# A nanobody against hydroxymyristoyl-ACP dehydratase

An arginine near the end of a helix marks this site on hydroxymyristoyl-ACP dehydratase, a fatty acid synthesis enzyme from a Flavobacteriales bacterium. Beside it lie a glycine-rich turn, a loop carrying a proline, and the enzyme's N-terminal segment. All structures and binding effects described here are computed, and none has been measured.

Target sequence: MDAACRSLFHVETFAPLTEGRGWQARAVMNEQHPILQGHFPDRPVMPGVAMVQLAGALLSRGLGRPVHLRSSRVIKFLSPLEPATGTVLDLTLRVTGEEGDSVTCDVSGSCGDRAVFSIKGGFGPLPA

Starting nanobody: EVQLVESGGGLVQAGGSLRLSCVASGITIKNDVLAWYRQPPGNERDWVATITPEKTNYADSVKGRFTVSRDNAKNTLYLQMNSLEPEDTATYYCWDVYIDIWGQGTLVTVSS

A model of the two together, with the target as the first chain:
């Protein structure tokens, strides 16, 4: 894990869901980021790990404590996120359970109407 | 490169106060989720406090005594520690949600 995830995205909006426990957010790709400029100059693609780290960071923001993806029942990367086809990622994070310091959360990310990724998983503190 | 450097630790009598600083370089902390952790001698790192753009949150053991804040102009995170107890003795680390490395930390020793 590294700082690249936050520098790859600027979080434009962040708000609680209207129903249930969770948050919705809009994140805008930093198109000038070296990862996007250097390795795939003709057709840059956002790394899947960066979107997973963004989900963890947003959940940490909502919970008010640090959490990371610890386990997953399902992770799907449904389509690539590319500057050429859209720079805005809309996320929904829905808490579906809580045990101790950990939560279970359903995360979905889309670019416009196009589904980009989803996670169904457990998020918790870093192991000691 | 990204660095977080803690300072401000020292020896203090029980009931006293200290303010810790964490200066960030290579990353802008303005809109980040940042936390303080502490590692008591011979023990695991424990979460102390978190600051987000919207709120602050604290471990029960420090609530009411510790205050986390940030100064965006100085790219610096602070931990104000009041009413210190011997059980607060630990090396204190600041942490950004995405940083994998721990700095050297700053030692706080609270004597009775």
């Amino acid at each position: 894990m590294d700082a690249a995830c936050r520098s790859l995205f600027h979080v434009e909006t962040f708000a609680p869901l209207t129903e249930g426990r969770g948050w919705q957010a809009r994140a805008v790709m930093n198109e000038q980021h070296p990862i996007l400029q250097g390795h795939f100059p003709d057709r840059p693609v956002m790394p899947g790990v960066a979107m997973v780290q963004l989900a963890g960071a947003l959940l940490s923001r909502g919970l008010g404590r640090p959490v990371h993806l610890r386990s997953s029942r399902v992770i799907k990367f449904l389509s690539p996120l590319e500057p050429a086809t859209g720079t805005v990622l809309d996320l929904t994070l829905r808490v579906t359970g809580e045990e101790g310091d950990s939560v279970t959360c359903d995360v979905s990310g889309s670019c416009g109407d196009r589904a980009v990724f989803s996670i169904k998983g457990g998020f918790g503190p870093l192991p000691a | 490169e990204v660095q977080l450097v803690e300072s401000g630790g020292g020896l203090v009598q029980a009931g006293g106060s200290l303010r810790l600083s964490c200066v960030a370089s290579g990353i802008t902390i303005k809109n980040d989720v940042l936390a303080w952790y502490r590692q008591p001698p011979g023990n695991e790192r424990d979460w102390v406090a978190t600051i987000t753009p919207e709120k602050t949150n604290y471990a029960d053991s420090v609530k009411g005594r510790f205050t986390v804040s940030r100064d965006n102009a100085k790219n610096t995170l602070y931990l104000q520690m009041n009413s210190l107890e011997p059980e607060d003795t630990a090396t204190y680390y600041c942490w950004d949600v995405y940083i994998d490395i721990w700095g050297q930390g700053t030692l706080v020793t609270v004597s009775s």

Numbering runs sequentially along each chain, without an antibody scheme, and mutations are always in the nanobody. That arginine is the target's Arg61. The nanobody's Val33, Thr52 and Pro53 pack against it, and its Glu54 supplies a salt bridge. The rest of CDR2 follows the target's turn, while CDR3 lies against the helix at the target's Ala57.

## CDR3 and the neighbouring CDR2

The first candidate has phenylalanine in place of Tyr98 and isoleucine in place of Asp100, both in CDR3, and is expected to make little difference. Without its hydroxyl, the ring keeps the target's Ala57 and trades Arg6 for Leu54. Position 100 swaps a glancing contact with the target's Asp2 for one with Gln53. The starting design stays.

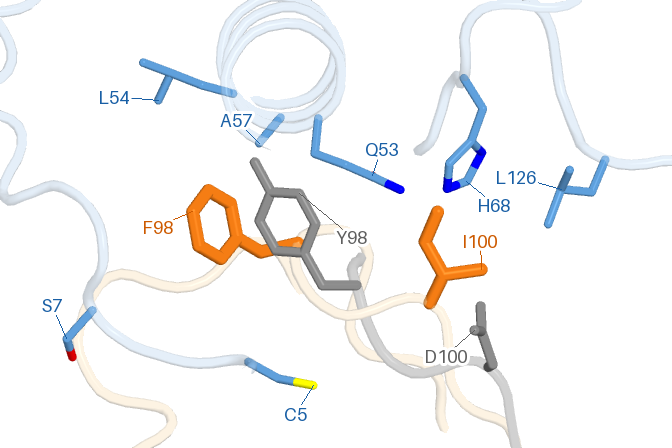
Phe98 and Ile100 near the target's Gln53, Leu54 and Ala57, with old side chains gray, new ones orange and target residues blue. Each close-up shows one of several predicted models, with close polar atoms joined by dashes; only those that persist from model to model count as bonds in the text.

Tryptophan in place of Pro53 in CDR2, together with tryptophan in place of Asp100, is expected to hurt. No reliable binding pose emerges. The proline packed on the target's Arg61 while the aspartate hardly met the target, so I suspect position 53, though either large ring could be responsible.

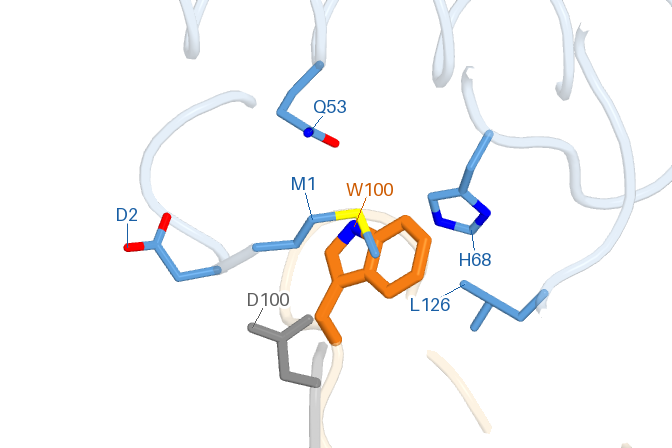
Trp100, overlaid on the earlier pose, near the target's Met1, Asp2 and Gln53.

Alanine in place of Asp100, on its own, is expected to help. The alanine makes no lasting target contact, so the gain may come from removing a negative charge near the target's Asp2. Isoleucine removed that charge without a gain, but it is bulkier and came with another mutation. Ala100 is carried forward.

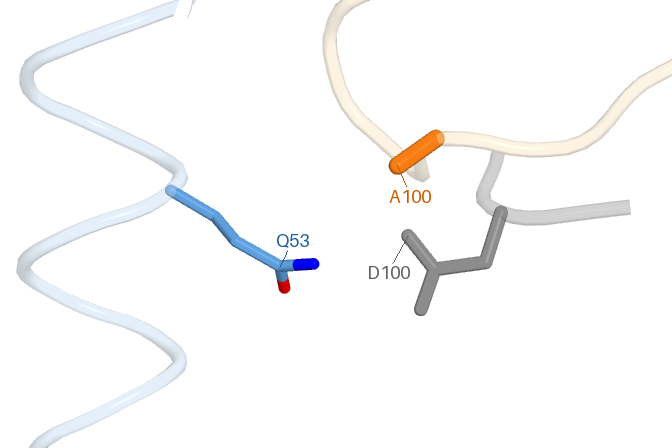
Ala100 near the target's Gln53, with the old binder overlaid on the new pose.

Next come glutamine in place of Lys55 in CDR2 and leucine in place of Val97 in CDR3, which are expected to hurt badly. The lysine hydrogen-bonded to the backbone of the target's Gly62, and the valine packed on its Ala57 and Pro66. The pose is now uncertain, perhaps because glutamine has less reach or leucine needs more room.

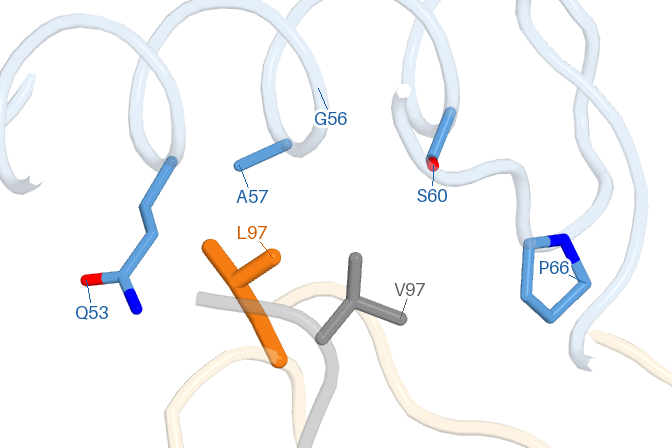
Leu97 among the target's Ala57, Ser60 and Pro66.

With methionine in place of Tyr98 and valine in place of Ile99, the CDR3 tip is expected to help binding substantially. Methionine packs on the target's Ala57, as tyrosine did, and valine brushes its Ser7, where isoleucine had no stable partner. A flexible side chain may settle against the helix better than a ring, but these contacts do not explain so large a gain. Both mutations join the best design so far.

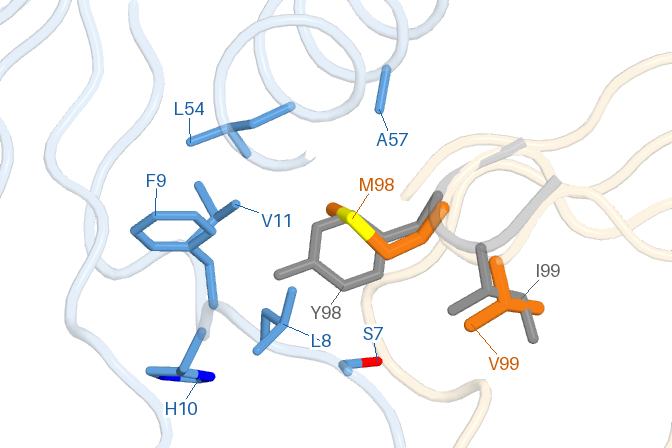
Met98 and Val99 near the target's Ser7, Val11, Leu54 and Ala57.

## Around the target's Arg61 and Pro66

Leucine in place of Pro53 is expected to hurt severely, with no other mutation present. The proline lay against the target's Arg61, and without it the nanobody cannot be placed with confidence. Leucine is also nonpolar, so the proline's compact shape, or its restraint on the CDR2 backbone, probably matters.

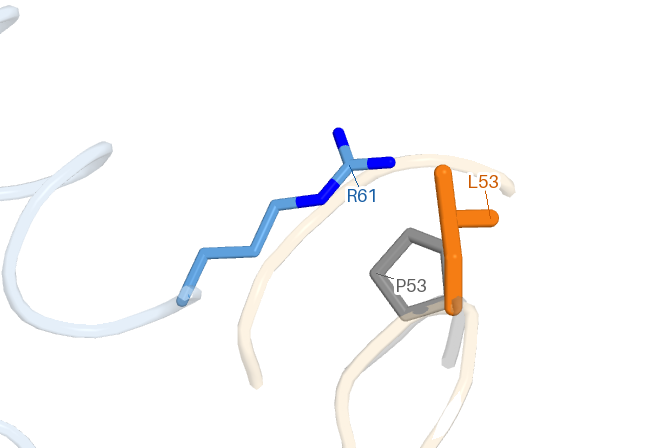
Leu53, overlaid on the earlier pose, beside the target's Arg61.

A candidate with leucine in place of Gly26 in CDR1 and tyrosine in place of Thr52 in CDR2 is expected to hurt a great deal. The glycine only grazed the target's Ala4, Cys5 and Arg6, whereas the threonine packed on Arg61. No dependable pose remains, and an aromatic ring crowding that arginine is one plausible cause.

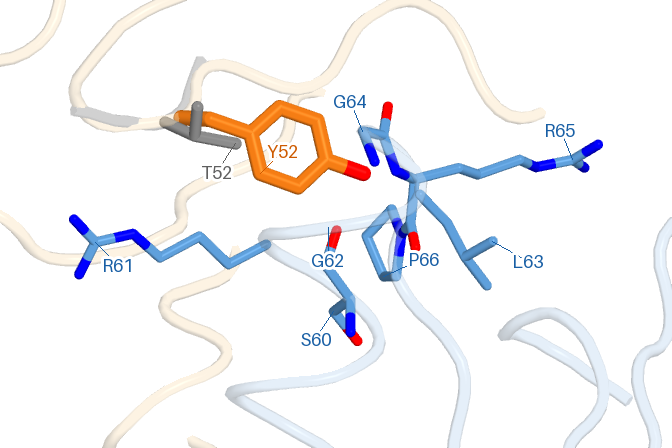
Tyr52, overlaid on the earlier pose, along the target's Ser60 to Pro66.

Tryptophan in place of Ile27 in CDR1, paired with glutamate in place of Thr52, is also expected to hurt heavily. The old side chains packed on the target's Arg6 and Arg61, respectively. Tryptophan can stack on arginine and glutamate can pair with it, yet the model finds no convincing arrangement. Fit may outweigh that complementary chemistry.

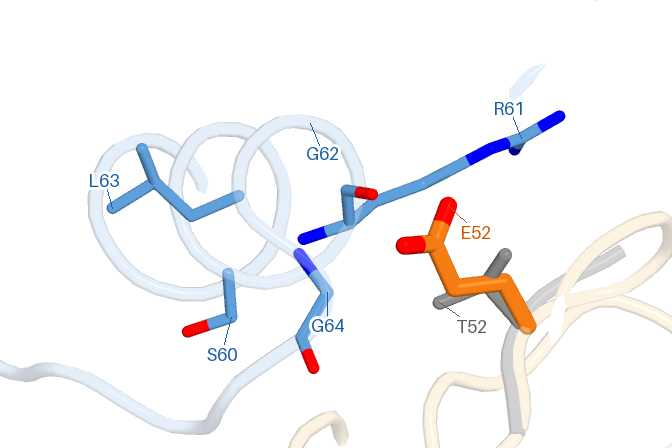
Glu52, overlaid on the earlier pose, near the target's Arg61 and Gly62.

Putting glycine in place of Lys55 and proline in place of Val97 is expected to hurt markedly. Here a pose survives. Glycine loses the hydrogen bond to the target's Gly62, and proline keeps its Ala57 but gives up Pro66. The nanobody's Glu54 and Asn57 gain packing on the target's Arg61 and Gly64, respectively, which apparently cannot make up the loss.

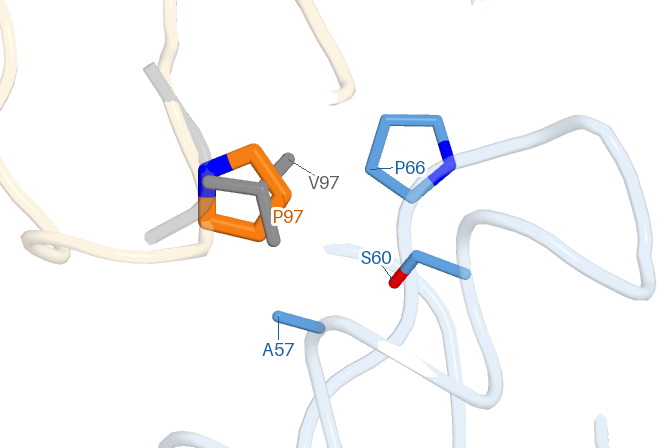
Pro97 near the target's Ala57, Ser60 and Pro66.

Serine in place of Ala35 in CDR1 and glycine in place of Glu54 in CDR2 are together expected to hurt considerably. The alanine offered a methyl group to the target's Pro66, and the glutamate made the salt bridge to Arg61. Either a hydroxyl at that nonpolar contact or the missing charge could explain why the pose becomes unreliable.

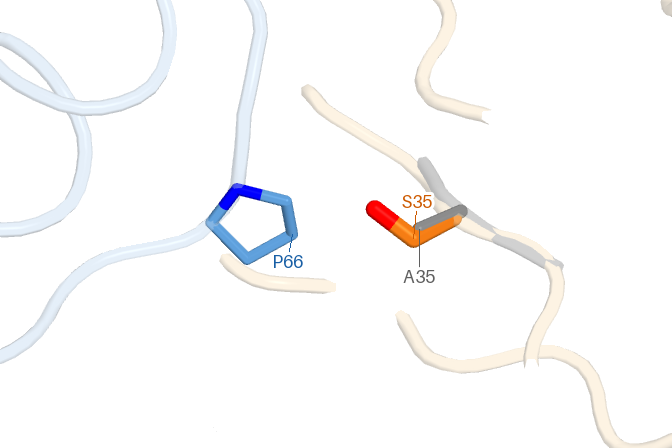
Ser35, overlaid on the earlier pose, beside the target's Pro66.

The single mutation of asparagine in place of Val33, in CDR1, is expected to hurt badly. Valine packed on the target's Arg61, and the variant has no well-defined pose. Arginine has a hydrocarbon stem and a flat face that both accept nonpolar neighbours, so a polar amide is probably a poor substitute here.

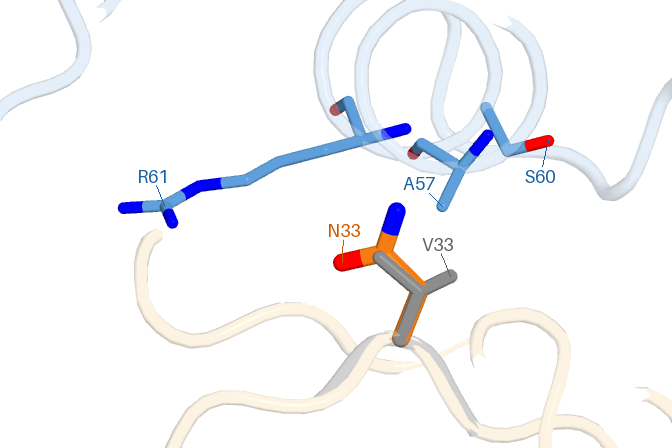
Asn33, overlaid on the earlier pose, near the target's Ala57, Ser60 and Arg61.

Within CDR2, isoleucine in place of Thr50 and alanine in place of Pro53 are expected to hurt greatly. Threonine lay against the target's Gly64 and Arg65, and proline against Arg61. The complex is no longer modelled with confidence. Losing the proline may be enough, as the leucine variant suggests, so the isoleucine's effect is unknown.

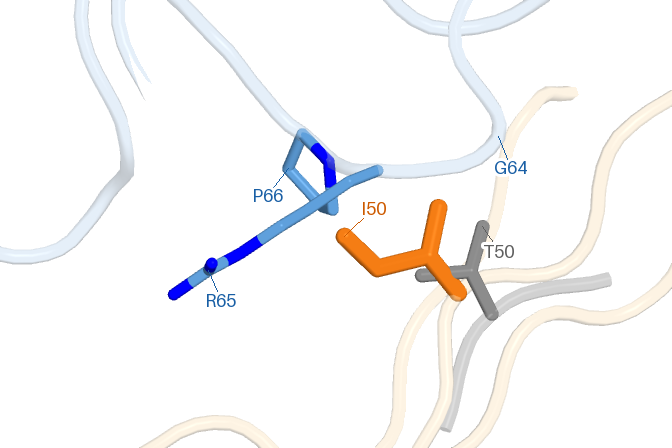
Ile50, overlaid on the earlier pose, near the target's Gly64, Arg65 and Pro66.

## The rim and the CDR2 face

Back in CDR3, asparagine in place of Val99 and glutamine in place of Ala100 are expected to help. Asparagine turns a faint contact with the target's Ser7 into a hydrogen bond. Glutamine packs on the target's Gln53, where alanine had no steady partner. Neutral amides seem to suit this polar rim, though their contributions cannot be separated. Both are carried forward.

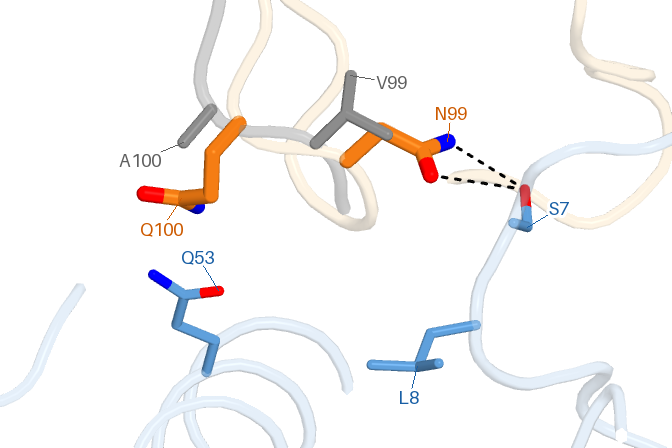
Asn99 and Gln100 near the target's Ser7, Leu8 and Gln53.

Valine in place of Glu54, along with glutamate in place of Lys55, is expected to hurt sharply. Valine cannot form the salt bridge to the target's Arg61, and glutamate cannot donate the lysine's hydrogen bond to the Gly62 backbone. Moving the acid one position along evidently does not compensate, as no trustworthy pose appears.

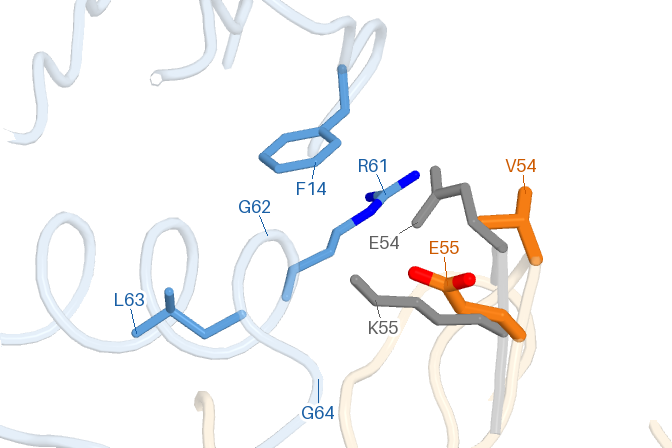
Val54 and Glu55, overlaid on the earlier pose, near the target's Phe14, Arg61 and Gly62.

In CDR1, glutamate in place of Gly26 and serine in place of Thr28 are expected to leave binding much as it is. Position 26 keeps the backbone-to-backbone hydrogen bond it now has with the target's Arg6 and adds a salt bridge to that residue. Serine skims the target's Cys5 and Ser7, and the nanobody's Met98 gains packing on the target's Val11. A salt bridge at the rim may only repay the water it displaces. The best design so far is unchanged.

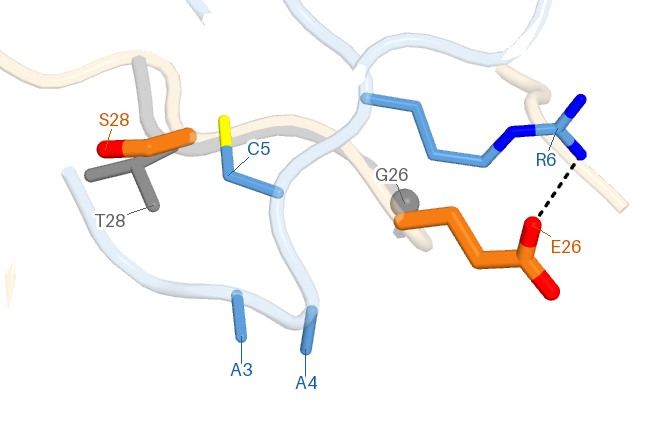
Glu26 and Ser28 near the target's Ala4, Cys5 and Arg6.

A candidate carrying serine in place of Val33 and glutamine in place of Thr52 is expected to hurt severely. Both original residues packed on the target's Arg61, and the pose is now unresolved. As with asparagine, a polar residue at position 33 may be sufficient cause.

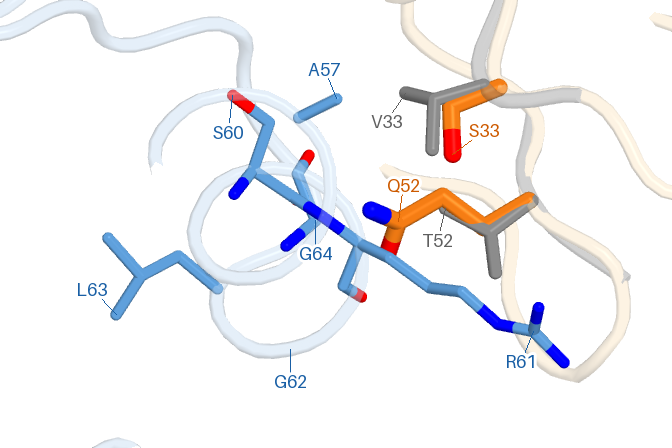
Ser33 and Gln52, overlaid on the earlier pose, near the target's Ser60 and Arg61.

Arginine in place of Pro53, with isoleucine in place of Trp95 in CDR3, is expected to hurt substantially. The pair sets a positive charge beside the target's Arg61 and removes the broad ring that covered its Pro66. Either could account for the lack of a credible pose.

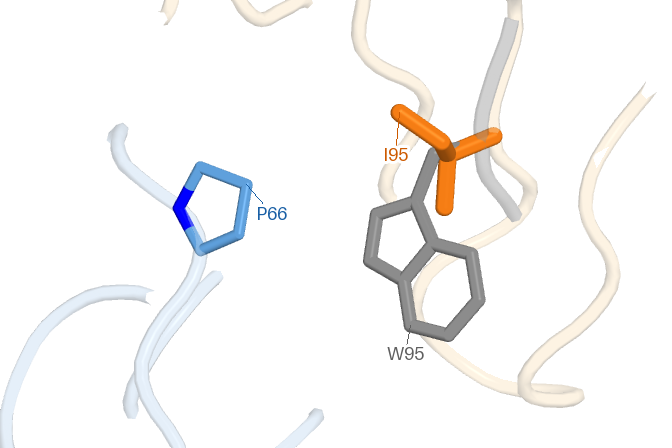
Ile95, overlaid on the earlier pose, beside the target's Pro66.

Threonine in place of Pro53 and glycine in place of Lys55 are expected to hurt heavily. They remove the ring against the target's Arg61 and the side chain that bonded to Gly62, leaving no confident placement. Gly55 retained a pose earlier, which points tentatively to the lost proline.

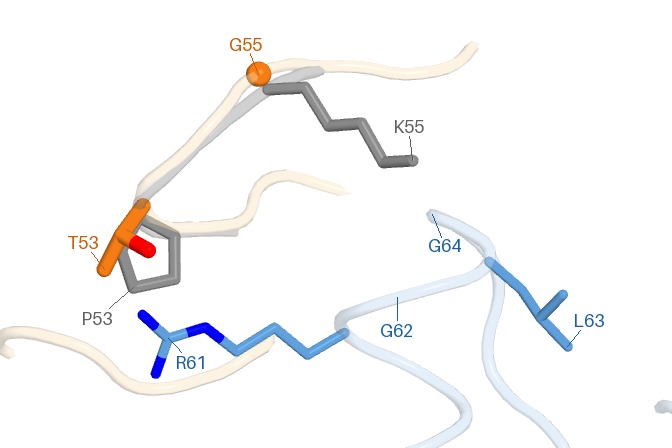
Thr53 and Gly55, overlaid on the earlier pose, near the target's Arg61 and Gly62.

## The whole interface

The best design overall differs from the start by Met98, Asn99 and Gln100. Its interface is modelled with confidence, and it is predicted to bind far better.

Final nanobody: EVQLVESGGGLVQAGGSLRLSCVASGITIKNDVLAWYRQPPGNERDWVATITPEKTNYADSVKGRFTVSRDNAKNTLYLQMNSLEPEDTATYYCWDVMNQIWGQGTLVTVSS

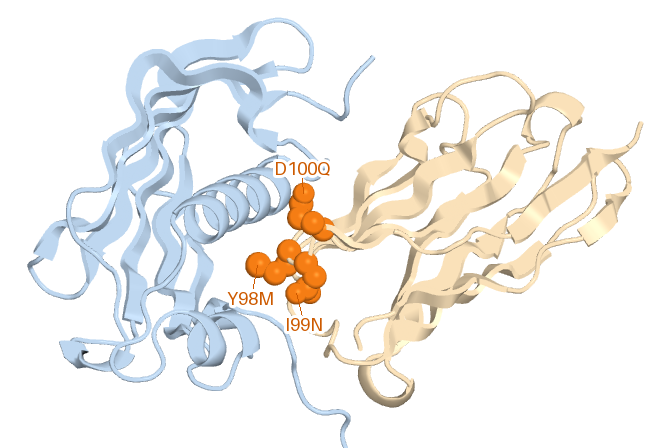
The final complex, with the target pale blue, the nanobody pale orange and the changed side chains as orange spheres.

The predictions favor compact packing around the target's Arg61, from the nanobody's Val33, Thr52 and Pro53, with an acid at position 54. They also favor keeping Lys55 and Asn57 as hydrogen-bond partners for the backbone of the target's turn, and Ala35, Tyr37, Thr50, Trp95 and Val97 around the target's Pro66. Only Val33 and Pro53 among these were changed alone, so the case for the rest is weaker.

The room for predicted improvement is at the CDR3 tip, with a flexible nonpolar residue at 98 against the target's Leu54 and Ala57, and neutral amides at 99 and 100 facing its Ser7 and Gln53. The models argue against a polar residue at 33, replacing the proline at 53, larger side chains at 52 and aspartate at 100. Adding a salt bridge to the target's Arg6 brings no evident benefit.